# Mutating a minibinder against a TipAS domain protein

The target was a bacterial TipAS antibiotic-recognition domain-containing protein.

Target sequence: MAKPKLRPRRDAMVPSPYQEARDELFQQIMQCGVIGCHPEDQKEWFDATMVYLSNRYPELKAPEFTELRTLGERFAQPTKKQTQEAAAV

Starting binder sequence: RSRRFFYLNPLRLFIRKVRRNPKDKRRLYREYVRIFEEPARDDPEEERIVRKIIRVLRKVIRAL

Computed backbone of the complex, before any changes:
Amino acid sequence: MAKPKLRPRRDAMVPSPYQEARDELFQQIMQCGVIGCHPEDQKEWFDATMVYLSNRYPELKAPEFTELRTLGERFAQPTKKQTQEAAAV
Amino acid sequence: RSRRFFYLNPLRLFIRKVRRNPKDKRRLYREYVRIFEEPARDDPEEERIVRKIIRVLRKVIRAL
Repeated sequence: MAKPKLRPRRDAMVPSPYQEARDELFQQIMQCGVIGCHPEDQKEWFDATMVYLSNRYPELKAPEFTELRTLGERFAQPTKKQTQEAAAV
Repeated sequence: RSRRFFYLNPLRLFIRKVRRNPKDKRRLYREYVRIFEEPARDDPEEERIVRKIIRVLRKVIRAL
């Protein structure tokens, strides 16, 4: 039934649980200081954070959590620019 | 929707960072005080929780 092709005028207001979890994960990665830190500390942080997200977003399934962790781990890895530019000053 | 995992996860990360670089503990303390306080500014109940967490941060830097 695609009869109403309603696109919300403001792009507001229909975030999926996956989108909400992804946005929250990335916001936490940016704000809590996990970017660029030691790999063992990152692993422990992600282990705890995925448990938190699973409790908060019970409607998500295992493949979705696996994808979120993969995306988050890539986002939190130190890049040459993030680490070296900060150290250069 | 309630508080994110900000308060527990950053605390554990702070402790690990201080253990790795004890000479940076005062800088890390100031950084993490801001990390905990900023999300709580709009909520007095959260400020109470954050105040307790900041006491823990202070105890950690005194012990380490």

All structures and binding outcomes here were computed predictions, and none was checked by experiment.

## The binder's N-terminal end and second helix

The first mutant combined S2P and P39L, and its predicted binding improved. Binder Pro2 only grazed target Arg56, as serine had, but Leu39 settled against target Gln31, where proline had made no lasting contact. Binder Arg1 also gained contacts, including a salt bridge to target Glu59. Proline generally suits the start of a helix better than its interior, so either mutation could have helped. Both entered the parent sequence, the best design so far.

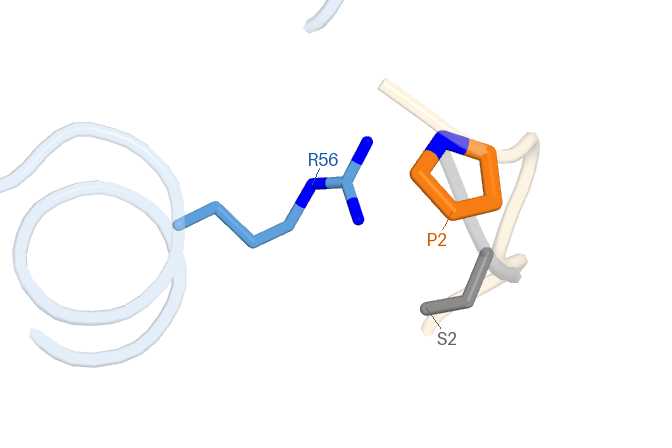
S2P beside target Arg56, with the old side chain gray, the new one orange and the target's residues blue. The close-ups each come from a single predicted structure, whose polar contacts are dashed; the text counts only contacts that most of the models share.

Following R1D and N9H, the target was predicted to be bound far more weakly than by the parent sequence. Binder Asp1 lost arginine's salt bridges to target Glu20 and Glu59 and its contacts with Arg56 and Tyr57. Binder His9 kept asparagine's hydrogen bond to target Thr49 and added bonds to Trp45. The charge reversal was a plausible cause, but neither mutation was tested alone.

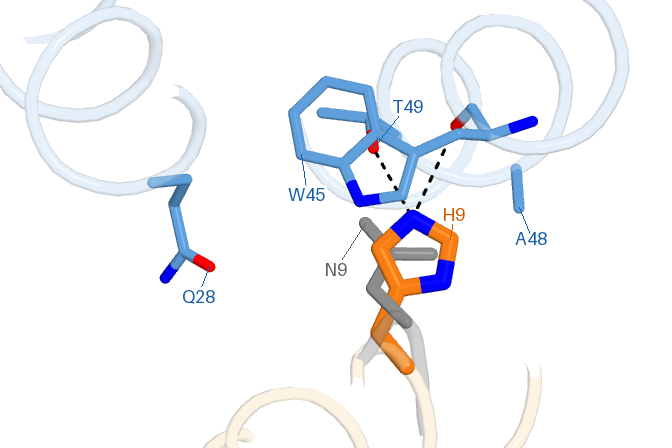
N9H with target Gln28, Trp45, Ala48 and Thr49.

## The middle of the binder's first helix

With L13N in the binder, the complex was expected to be much less stable. Leu13 had nestled against target Gly33, Val34 and Trp45, and the mutant could not be placed reliably. A polar amide probably made a poor partner for this greasy patch.

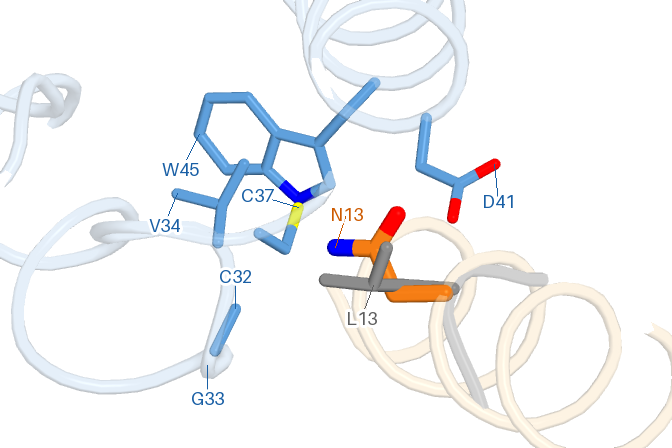
L13N overlaid on the parent's pose, with target Cys32, Val34 and Trp45.

The thing to know about R12D was that it greatly weakened the modelled interaction. Binder Arg12 had formed a salt bridge with target Glu44, whereas aspartate left the binding geometry uncertain. Facing one carboxylate with another likely turned attraction into repulsion.

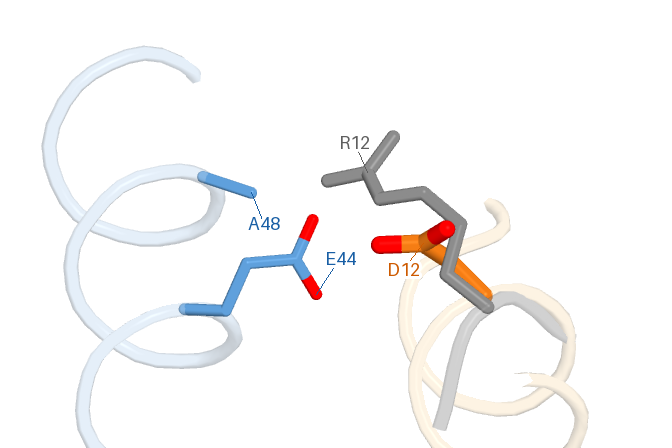
R12D overlaid on the parent's pose, with target Glu44 and Ala48.

For L13F, the predicted verdict was strongly unfavorable. Leucine's fit against target Gly33, Val34 and Trp45 gave way to an unreliable pose. Since phenylalanine is also hydrophobic, the patch appeared to select for size and shape as well.

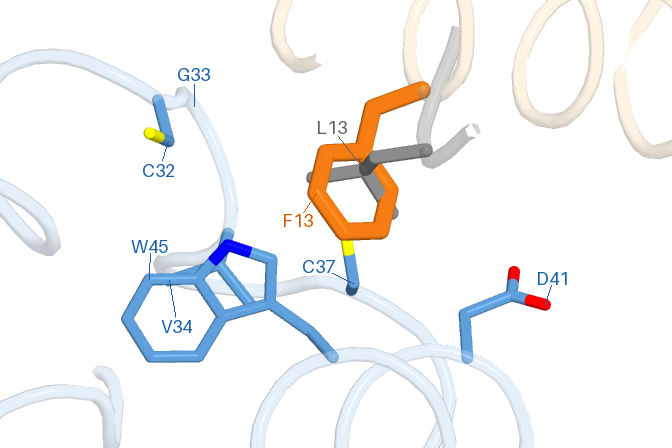
L13F among target Cys32, Val34 and Trp45.

## The arginines facing target Asp41

The bottom line on R16N with R20L was far poorer predicted binding. Binder Arg16 had paired with target Asp41, while binder Arg20 had paired with target Glu40 and Asp41 and hydrogen-bonded to His38. No convincing complex emerged, perhaps because this acidic patch had lost both positive partners.

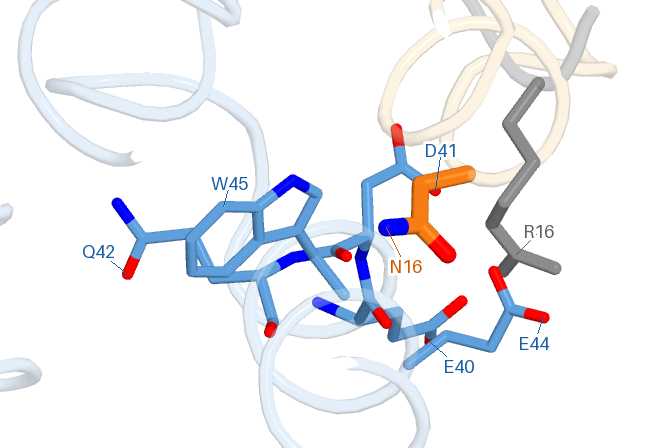
R16N overlaid on the parent's pose, with target Glu40, Asp41 and Glu44.

In binding terms, the mutant carrying P2R and R16A was predicted to be impaired. Binder Arg2 made a backbone hydrogen bond to target Arg56, which proline had only brushed. Binder Ala16 still touched target Asp41 but gave up the salt bridge and the contact with Glu44, and binder Arg1 lost its pairing with target Glu20. The lost charge pairs may have outweighed the new bond.

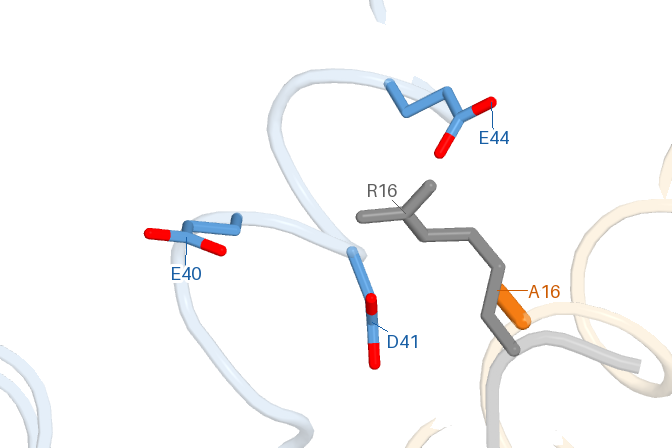
R16A with target Glu40, Asp41 and Glu44.

## Along the binding face of the first helix

Following P10T, the target was predicted to be bound better, and the mutation joined the parent sequence. Binder Thr10 rested on target Cys32 just as proline had. Nearby, binder Phe5 gained packing against target Ala48 and Thr49, and binder Pro2 against target Arg56, while binder Arg1 lost contacts. Proline lacks the backbone NH that a helix uses for hydrogen bonding, so replacing it may have let this helix sit better.

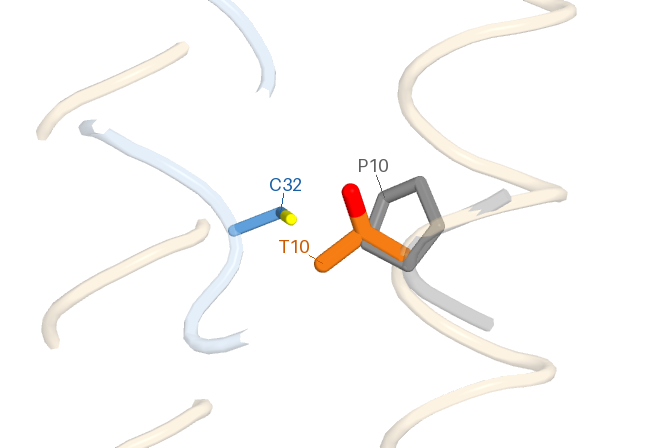
P10T beside target Cys32.

Once the binder acquired R20Y, the modelled complex was far less stable. Tyrosine scarcely reached target Asp41, whereas arginine had engaged target His38, Glu40 and Asp41. A neutral ring apparently could not replace a long, flexible, positively charged side chain.

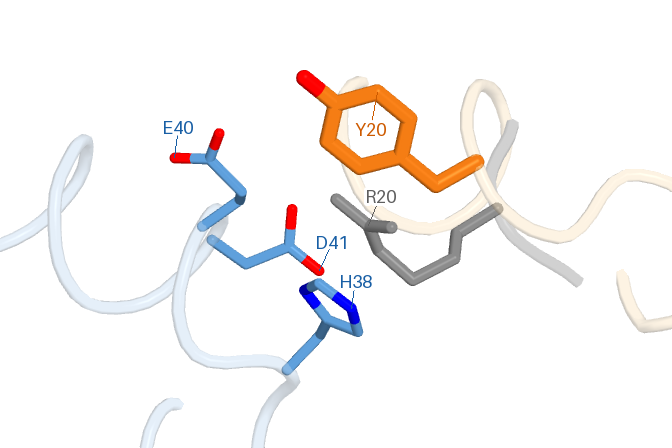
R20Y with target His38, Glu40 and Asp41.

The point about N9G was that it left the predicted interaction about the same. Binder Gly9 gave up the hydrogen bond to target Thr49 and only skimmed Trp45. Binder Arg1 regained contacts while Pro2 and Phe5 lost some, so the hydrogen bond seemed either dispensable or compensated. The parent sequence kept Asn9.

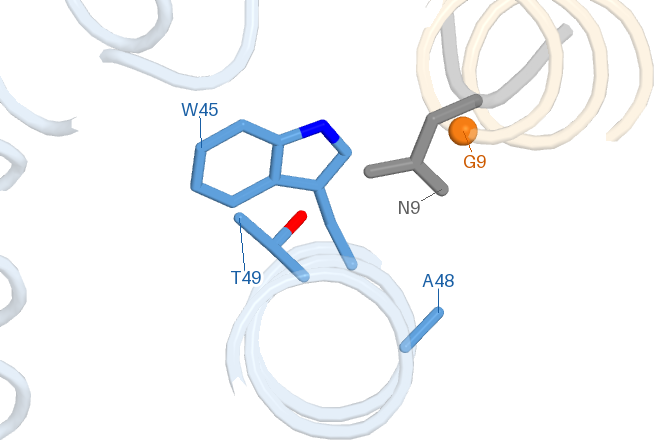
N9G with target Trp45, Ala48 and Thr49.

For R16S, the computed verdict was neutral. Serine lost arginine's salt bridges to target Asp41 and Glu44, and binder Arg20 lost its hydrogen bond to target His38. New packing between binder Lys17 and target Cys37 may have offset this. The mutation was not carried forward.

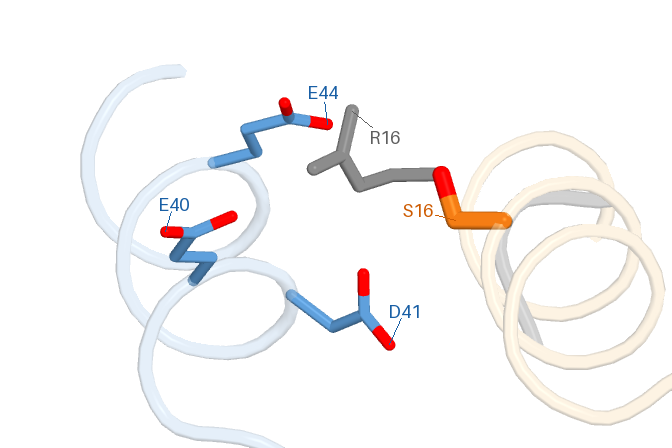
R16S with target Glu40, Asp41 and Glu44.

The upshot of R16N alone was essentially unaffected predicted binding. In place of the salt bridges, binder Asn16 lay against target Asp41 and hydrogen-bonded to Glu44. This cast suspicion on R20L in the earlier double mutant, although the parent sequence had changed in between. Arg16 stayed.

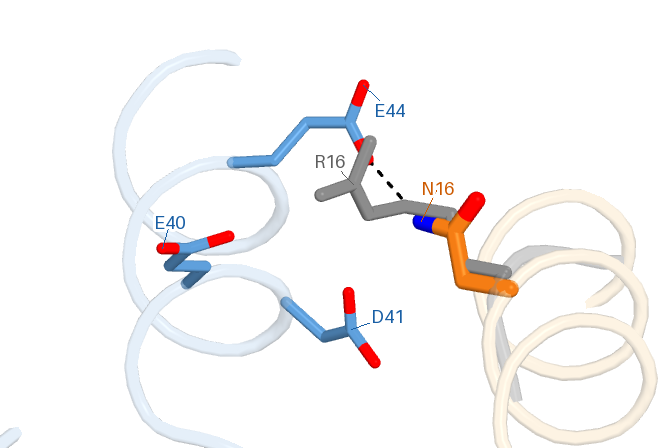
R16N with target Glu40, Asp41 and Glu44.

As for binding, the L13D mutant was predicted to be severely impaired. Leucine had covered target Cys32, Gly33, Val34 and Trp45, and aspartate yielded no dependable pose. Burying a charge on this largely nonpolar surface, close to target Asp41, was probably costly.

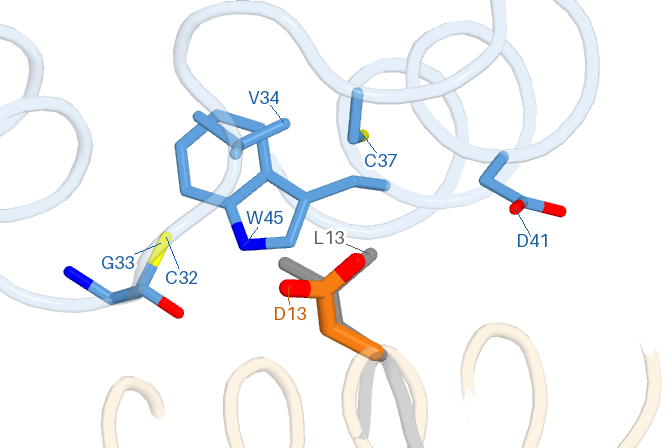
L13D overlaid on the parent's pose, with target Cys32, Val34, Asp41 and Trp45.

## The loop between the binder's helices

Following D24E, the target was expected to be bound better than by the parent sequence. Neither aspartate nor glutamate at this binder position made lasting contact with the target, and binder Arg16 lost its salt bridge to target Glu44. The contacts did not explain the gain. D24E was carried forward.

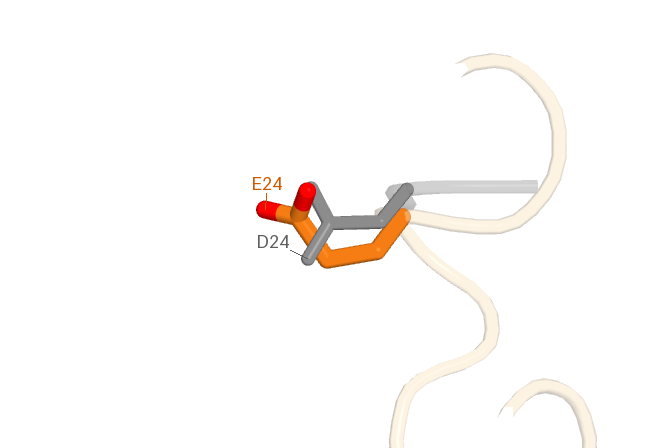
D24E, with no target residue close enough to draw.

## The target's acidic patch and His38

With R16W in the binder, the computed complex was much less stable. Arginine had paired with target Asp41 and leaned on Glu44, while the tryptophan mutant found no trustworthy placement. Smaller neutral residues had been tolerated earlier, so bulk seemed a likelier problem than charge loss alone.

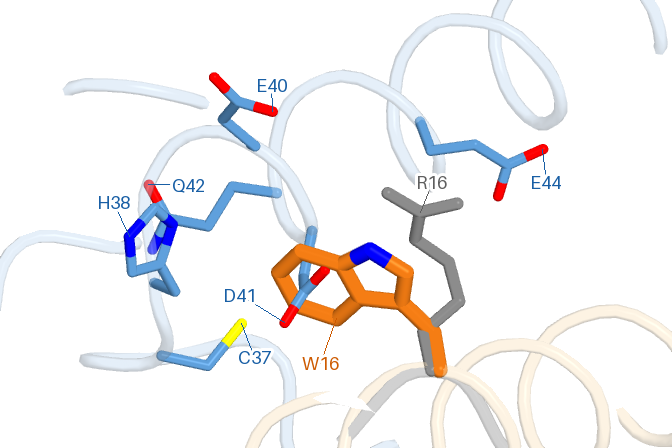
R16W overlaid on the parent's pose, with target Glu40, Asp41 and Glu44.

What mattered about R20S was that it sharply weakened the predicted interaction. Binder Ser20 made only glancing contact with target Asp41, losing the salt bridge there along with the hydrogen bond and packing at His38. Serine can donate a hydrogen bond but was presumably too short to do so here.

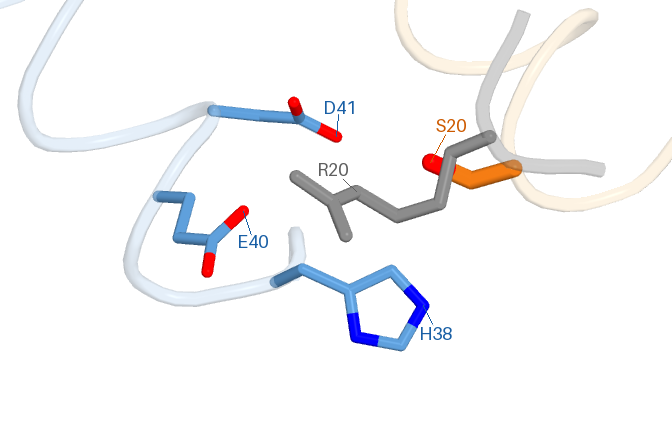
R20S with target His38, Glu40 and Asp41.

For R20A, the modelled verdict was strongly unfavorable. Alanine kept none of arginine's contacts with target His38 and Asp41. Fresh packing of binder Phe6 on target Tyr52 and binder Leu13 on target Cys37 did not make up the difference, suggesting again that position 20 needed reach and charge.

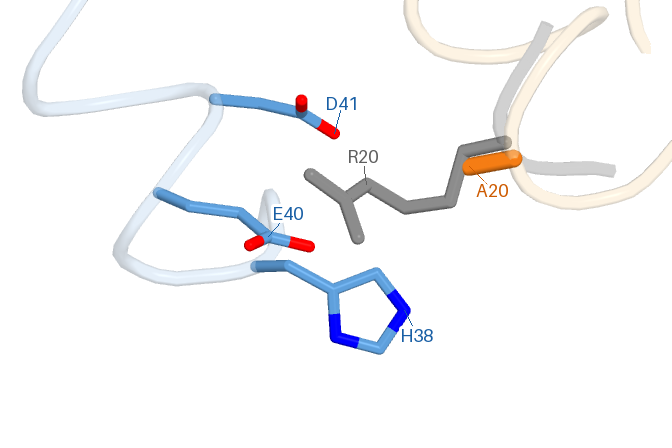
R20A with target His38, Glu40 and Asp41.

The bottom line on R16S, now in the parent sequence carrying D24E, was poorer predicted binding. Binder Ser16 only grazed target Asp41, without arginine's salt bridge or packing on Glu44, and binder Arg20 again lost its hydrogen bond to target His38. This time binder Lys17 gained no contact, which might explain why a previously neutral mutation carried a cost.

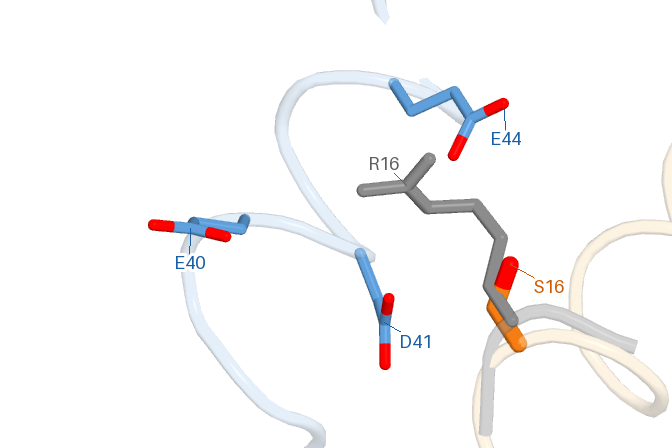
R16S with target Glu40, Asp41 and Glu44.

In binding terms, the R16Y mutant was predicted to be heavily impaired. Binder Tyr16 kept the packing on target Glu44 and added a hydrogen bond to it, but lost the salt bridge to Asp41. As with tryptophan, a large ring seemed ill suited to this charged surface.

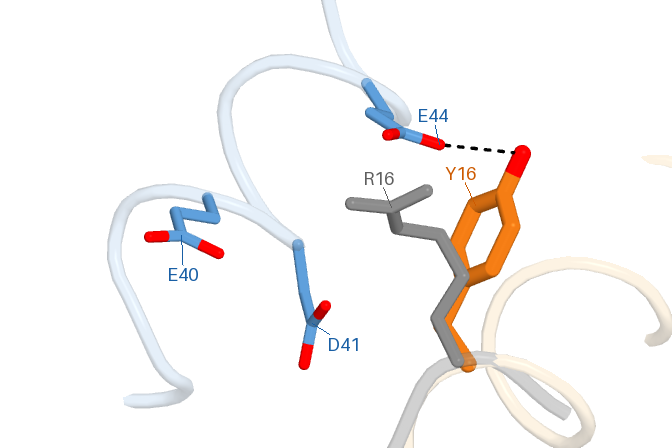
R16Y with target Glu40, Asp41 and Glu44.

## The whole interface

The best design carried S2P, P10T, D24E and P39L. Its interface was modelled with confidence, and it was predicted to bind far better than the starting design.

Final binder sequence: RPRRFFYLNTLRLFIRKVRRNPKEKRRLYREYVRIFEELARDDPEEERIVRKIIRVLRKVIRAL

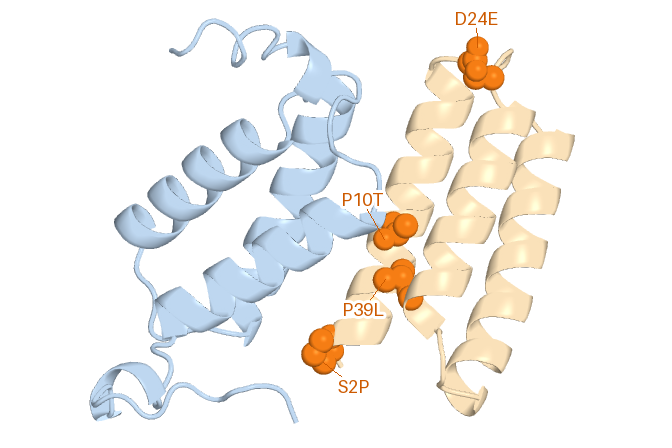
The final complex, with the target pale blue, the binder pale orange and side chains that differ from the start as orange spheres.

The predictions favored a helix with a closely fitted hydrophobic center and positive charges beside it. Binder position 13 called for leucine against target Cys32, Val34 and Trp45, where polar, acidic and aromatic replacements all fared badly. Position 20 called for arginine to reach target His38 and Asp41, and position 12 strongly preferred arginine to aspartate opposite target Glu44. Binder position 16 accepted small polar residues in one background, but arginine was the safest choice.

Around this core, the favored design placed binder Phe5 on target Ala48, Thr49 and Tyr52, and binder Tyr32 and Ile35 on target Cys32, though none of these was varied. Binder position 10 did better with threonine than proline, and position 9 tolerated glycine. Above all, the predictions argued against acids at binder positions 12 and 13, aromatic rings at 13, 16 and 20, and short side chains at 20.